The starting design is a 66-residue minibinder with four helices, set against the bacterial large ribosomal subunit protein uL23. All structures here are computer models, and the effects on binding are predicted from them, not measured.

Target sequence: MKLAVILKRAILTERSVRATPAGVYTFEVDPAATKGEIGAAVERLFKVKVVRVRTAMLEGKTKRVGRLKREITGSRRKKASVRLAPGQTIALFQTEGEGKV

Starting design: PSMFDEIMMAIEEGKRRGSFQMTLNGLERIYRRVRSDEDKDIVFVMMMFVRQILRSPRIARLLLQQ

Structure prediction before any mutation:
């Protein structure tokens, strides 16, 4: 299975970025992906060990389309929070120095 | 150096220089060179995440802070 099918995007907000020193990283994932598949994808992609995966289903975004502003609800989304083994980080999403041991 | 080492060097160089565009440029060079479908998939996803960061200057700045 392709990694891009499982890991659709990173969830990058000020809150999620501030969780990265604690080894926690948040992604939007394929709604059909299991915790095991998500963990394995992160381990393959970043060469890290994943000790916990938590998921939550989110409602799709409602948007207006056409001149009549009809509402359409998009596909449901799935969010995953991934915790790495102690002492491991993902450099791409890691902030430097703040509160870091 | 392994492909993973090259990816890490591209990330670290871009962070050191304050430019995720440099990271993306480095990843693109790796992508053109790697041959297996598995390696292309890994680099492609890395590029996808870097492009995502580039779309949010506020987040990019946060990740580059000391």
């Amino acid at each position: 299975m392709k990694l891009a099918v499982i890991l659709k995007r990173a969830i990058l907000t000020e809150r999620s970025v501030r969780a990265t020193p604690a080894g926690v990283y948040t992604f939007e994932v394929d709604p059909a992906a299991t915790k095991g598949e998500i963990g394995a994808a992160v381990e393959r992609l970043f060469k890290v060990k994943v000790v916990r995966v938590r998921t939550a289903m989110l409602e799709g975004k409602t948007k207006r389309v056409g001149r009549l502003k009809r509402e359409i609800t998009g596909s449901r989304r799935k969010k995953a929070s991934v915790r790495l083994a102690p002492g491991q980080t993902i450099a791409l999403f890691q902030t430097e120095g703040e509160g870091k041991v | 150096p392994s492909m993973f080492d090259e990816i890490m060097m591209a990330i670290e160089e871009g962070k050191r220089r304050g430019s995720f565009q440099m990271t993306l440029n480095g990843l693109e060079r790796i992508y053109r060179r790697v041959r297996s479908d598995e390696d292309k998939d890994i680099v492609f996803v890395m590029m996808m995440f870097v492009r995502q960061i580039l779309r949010s200057p506020r987040i990019a700045r946060l990740l580059l802070q000391q």

The binder's third helix runs across a hydrophobic patch, placing F49 among the target's F27, L45, F46, L92 and F93. The first two helices cover the patch's edge, and the fourth reaches target L12, E14 and V17. Each trial alters the working design, the best one so far.

## Trial 1: Positions 49 and 52

What happens with F49M/Q52L, both in the third helix? Predicted binding is reduced. Methionine keeps only target F27 and F93 of the ring's many neighbours, and leucine cannot make glutamine's hydrogen bond to the backbone of target A10. Either loss could be responsible.

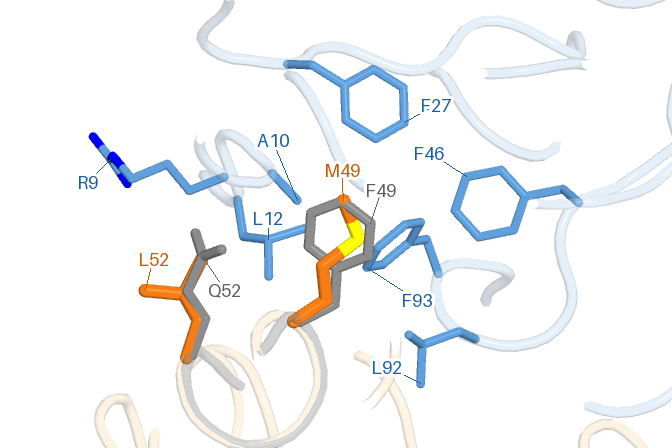
F49M/Q52L near target A10, F27 and F93, with old side chains gray, new ones orange and target residues blue. These views use one predicted model apiece and draw its polar contacts as dashes; some don't hold up in repeat predictions, and the text doesn't count them.

## Trial 2: Positions 4 and 50

How do the smaller side chains of F4L/V50A fare? The design ranks lower. In the first helix, leucine still meets target K47 but misses F46, while alanine at 50 hardly reaches target L92. Both probably leave the hydrophobic patch less well covered.

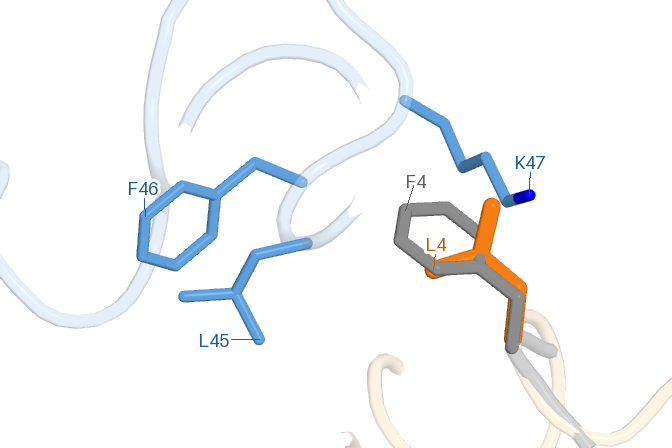
F4L beside target L45, F46 and K47.

## Trial 3: Two alanines

What does D41A/F49A do? The design is predicted to bind far more weakly. Position 41 loses its hydrogen bond to the backbone of target L3, and position 49 retains only target F93. Replacing a ring with so little probably leaves a hollow in the interface, though the two effects cannot be separated.

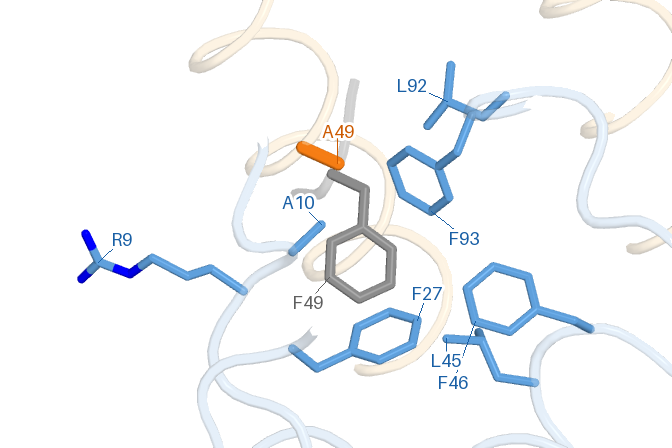
F49A amid target F27, L45, F46, L92 and F93.

## Trial 4: A longer acid

Does the extra carbon of D41E matter? It is predicted to be helpful, and it enters the working design. From the third helix, glutamate keeps the hydrogen bond to the backbone of target L3 and adds a salt bridge to target R44. Its greater reach is the likely advantage.

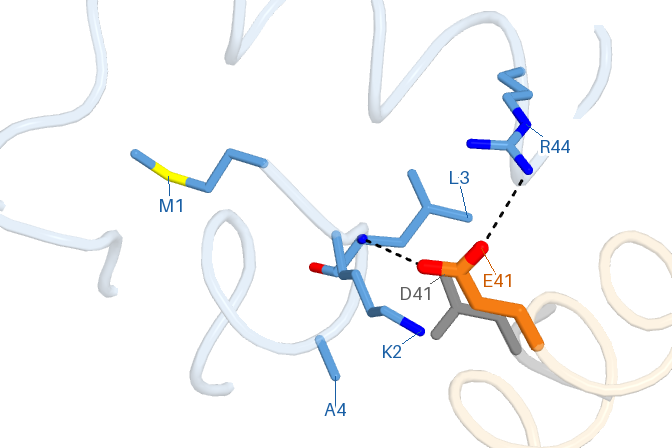
D41E with target K2, L3, A4 and R44.

## Trial 5: Positions 38 and 49

Where does E38R/F49M rank? Lower than the working design. The binder's E38 pairs with target R44, so arginine turns a salt bridge into a meeting of positive charges. Methionine at 49 keeps several hydrophobic partners but loses target R9 and A10. Repulsion and thinner packing may both contribute.

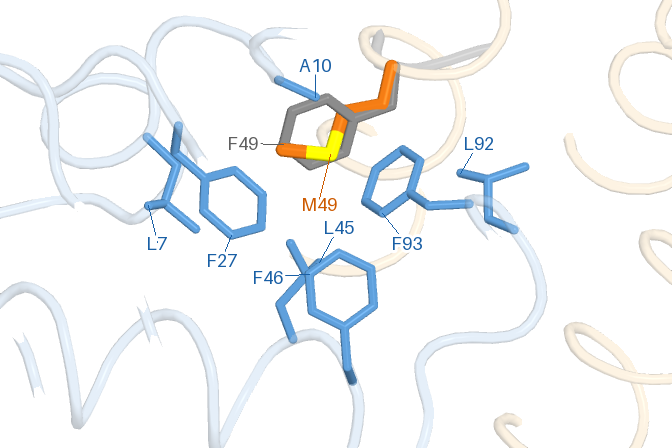
F49M among target A10, F27, L45, F46 and F93.

## Trial 6: Positions 46 and 48

What comes of replacing two third-helix methionines through M46W/M48R? Predicted binding is improved, and both changes are carried forward. Tryptophan stays against target L45 and F46, extends to L92, and donates a hydrogen bond to the L45 backbone. Where M48 simply rests against target K8, arginine hydrogen-bonds to the backbone of target A4, L7 and K8.

Methionine's side chain has no such donor, so satisfying the target's carbonyls plausibly explains the gain. It comes even as the binder's E41 trades its salt bridge for a bond to the backbone of target A4.

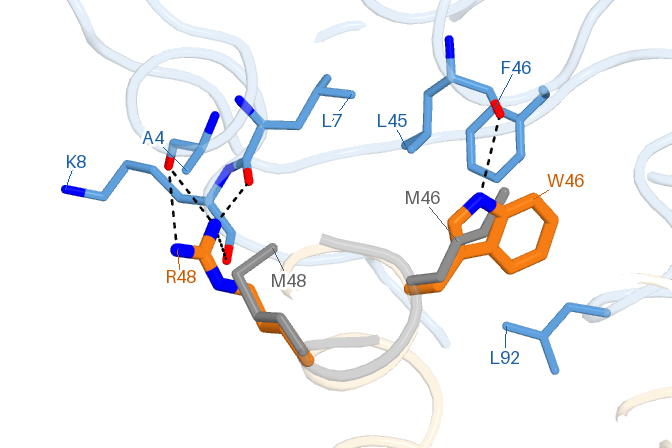
M46W/M48R with target A4, L7, K8, L45, F46 and L92.

## Trial 7: Position 38 and the C-terminal end

How does E38Q/L62K/L63F/Q66K compare? It is expected to be a weaker binder. In the fourth helix, K62 forms a salt bridge with target E14 but gives up V17, while F63 adds target L12 and T95. The terminal K66 loses target E96, and position 38 only grazes target R44 either way. These mixed exchanges point to no single cause.

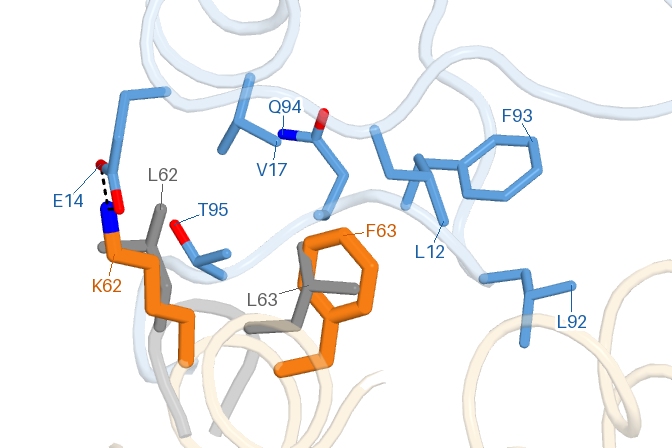
L62K/L63F near target L12, E14, V17, F93 and T95.

## Trial 8: A charge reversal

Does E28K, in the second helix, make a difference? Predicted binding is essentially unchanged, and the working design keeps E28. Neither side chain has a lasting contact with the target, which probably explains the indifference to charge.

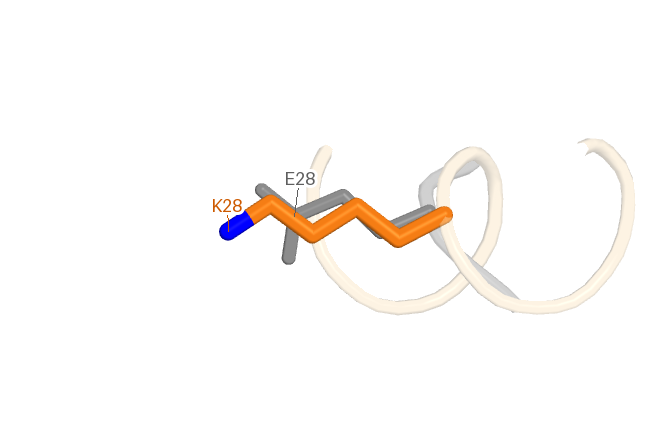
E28K, with no target residue near enough to draw.

## Trial 9: Positions 52 and 58

What is the effect of Q52F/R58K? The pair is predicted to be harmful. Phenylalanine touches target R9 but loses L12 and the hydrogen bond to the A10 backbone. Lysine, though still positive, does not keep arginine's salt bridge to target E14, perhaps because it is shorter.

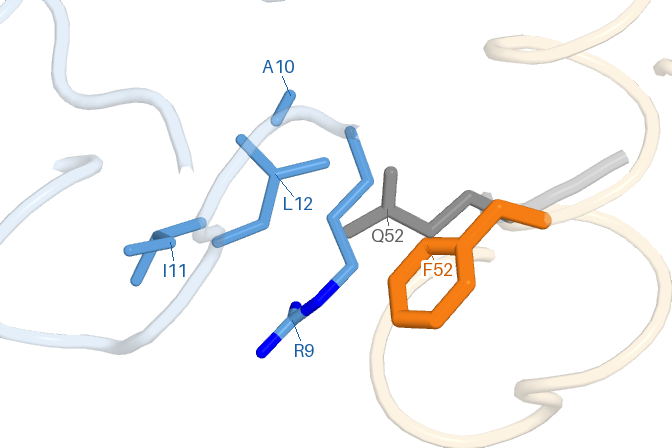
Q52F beside target R9, A10, I11 and L12.

## Trial 10: Position 8

And M8I, in the first helix? It is predicted to be harmless but brings no clear gain, so M8 stays. Both side chains merely brush target A91, suggesting that little depends on this edge position.

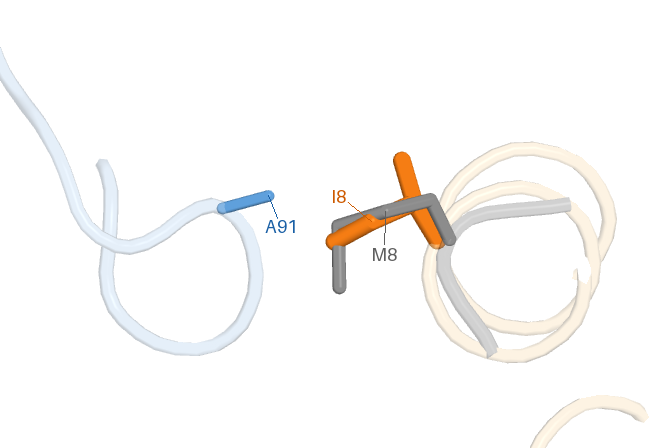
M8I next to target A91.

## Trial 11: Positions 52 and 63

How does the design respond to Q52E/L63F? It ranks far lower. Glutamate gains a salt bridge to target R9 but loses the backbone hydrogen bond to A10. F63 reaches target L12 and T95 while leaving Q94, and the binder's R58 and L62 both disengage from target E14. The new charge pair apparently cannot make up for these losses.

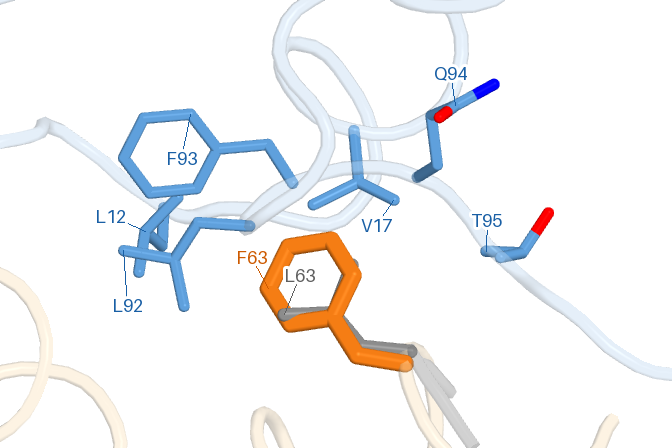
L63F with target L12, V17, F93, Q94 and T95.

## Trial 12: Threonine at 63

What does L63T do alone? Predicted binding is reduced. Leucine lies against target V17, F93 and Q94, whereas the smaller, more polar threonine only skims the surface. Nearby, the binder's I59 and L62 also lose contacts, suggesting that position 63 helps seat the fourth helix.

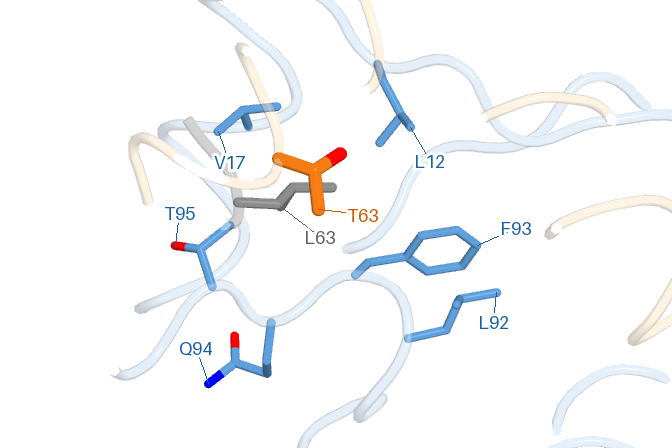
L63T near target V17, L92, F93, Q94 and T95.

## Trial 13: Valine at 63

Is the answer different for L63V? No, this design is also predicted to bind more weakly than the working design. Valine keeps target F93 but misses V17 and Q94. It resembles threonine in shape without the hydroxyl, so short reach seems a better explanation for both results than polarity.

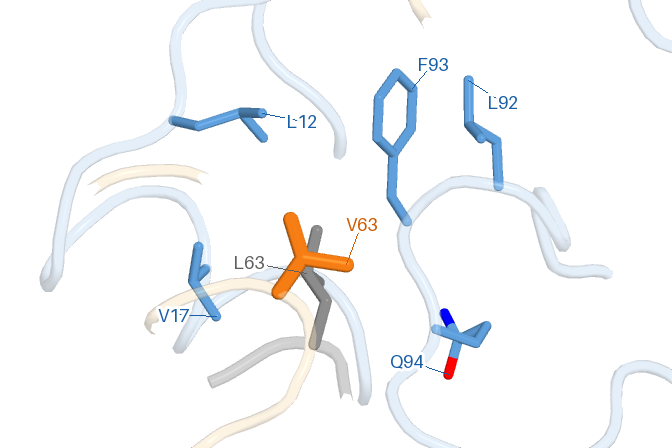
L63V near target V17, F93 and Q94.

## Trial 14: Loops and position 63

What follows from S19D/S56M/L63F/L64S? The result ranks higher and becomes the working design. In the loop before the fourth helix, methionine reaches target L12, where serine has no regular partner. F63 keeps leucine's neighbours and adds target L12 and T95. The binder's D19 stays off the interface, and S64 only grazes target E96.

Fuller hydrophobic cover around target L12 is a reasonable explanation. No change is isolated, however, and L63F also appears in two designs that rank lower.

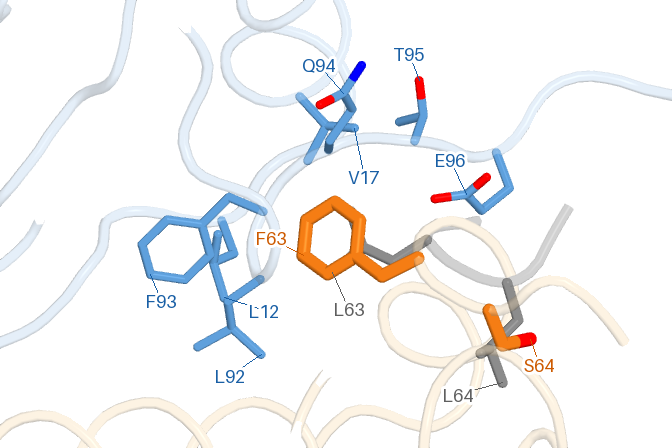
L63F/L64S with target L12, V17, F93, T95 and E96.

## Trial 15: Exchanging ring and charge

What if two residues trade places, as in F49R/R58F? The design is expected to be a much weaker binder. Arginine at 49 hydrogen-bonds to the backbone of target L92 but abandons F27, L45 and F46, and its charge probably suits that oily patch poorly. Phenylalanine at 58 forfeits the salt bridge to target E14 and finds no replacement.

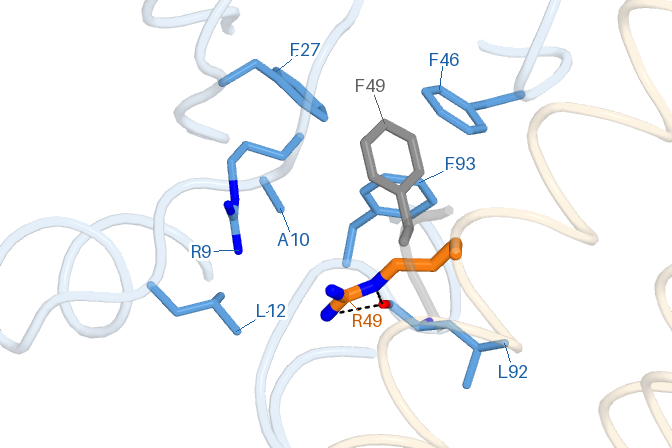
F49R amid target F27, F46, L92 and F93.

## Trial 16: The third and fourth helices

Where does W46R/F49M/R58K/F63L land? Predicted binding is about unchanged, and the working design stays as it is. R46 preserves the hydrogen bond to the backbone of target L45, and M49 holds target F27, L45, F46 and F93. Yet the salt bridge to target E14 disappears, and positions 46, 49 and 63 all cover less of the target. The contacts do not explain why this costs so little.

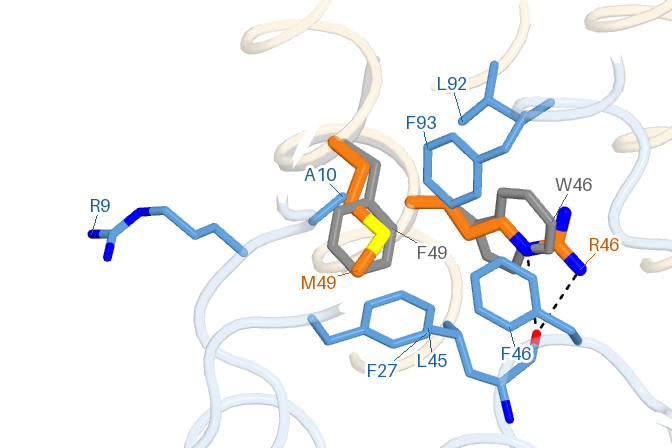
W46R/F49M with target F27, L45, F46, L92 and F93.

## Trial 17: Across three helices

How does I11F/E41V/I53A/L62F turn out? Predicted binding is greatly reduced. Valine cannot make glutamate's hydrogen bonds to the backbone of target L3 and A4, and alanine at 53 loses target L92 and F93. F11 keeps isoleucine's partners, while position 62 exchanges a backbone bond with target E96 for contact with T95. The whole binder also shifts, and its K15 loses its hydrogen bonds to the target, so the cause is hard to assign.

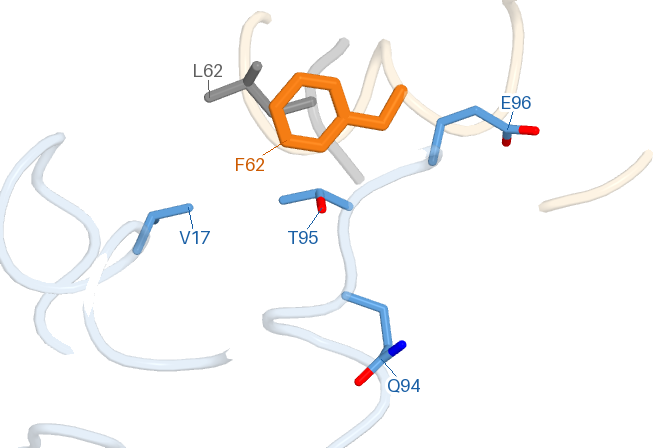
L62F near target V17, Q94, T95 and E96.

## What this target wants

The best design comes from trial 14 and ranks far higher than the start, with a confidently predicted interface. It carries S19D/D41E/M46W/M48R/S56M/L63F/L64S.

Final design: PSMFDEIMMAIEEGKRRGDFQMTLNGLERIYRRVRSDEDKEIVFVWMRFVRQILRMPRIARLFSQQ

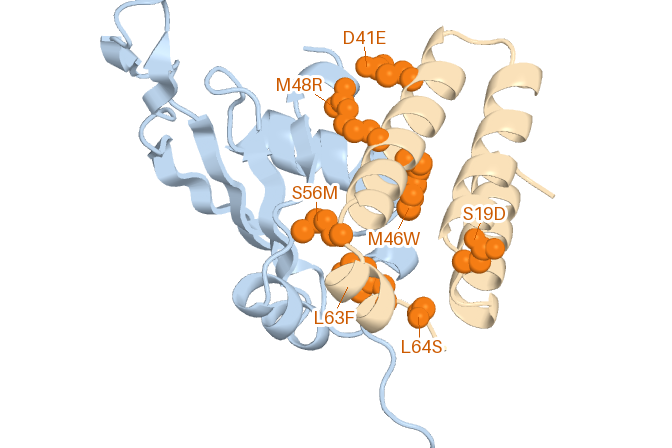
The final complex, with the target pale blue, the binder pale orange and side chains that differ from the start as orange spheres.

The predictions favor a well-filled hydrophobic centre, with the binder's F49 flanked by W46, V50 and I53. Methionine at 49 is tolerated in one combination, but designs with alanine or arginine there rank far lower. Around target L12 and V17, the favored design places M56 and a large nonpolar side chain at 63, where leucine or phenylalanine can serve.

At the rim, the predictions favor side chains that hydrogen-bond to the target's backbone: the binder's K15, E41, R48 and Q52. Of these, only E41 is supported by a single change. Complementary charges complete the fit, with the binder's E38 facing target R44 and its R58 facing target E14, while binder positions 8 and 28 seem permissive.

The predictions argue against short side chains at 49, 53 and 63, positive charge at 38 or 49, and replacements at 41 or 52 that give up hydrogen bonds to the target's backbone.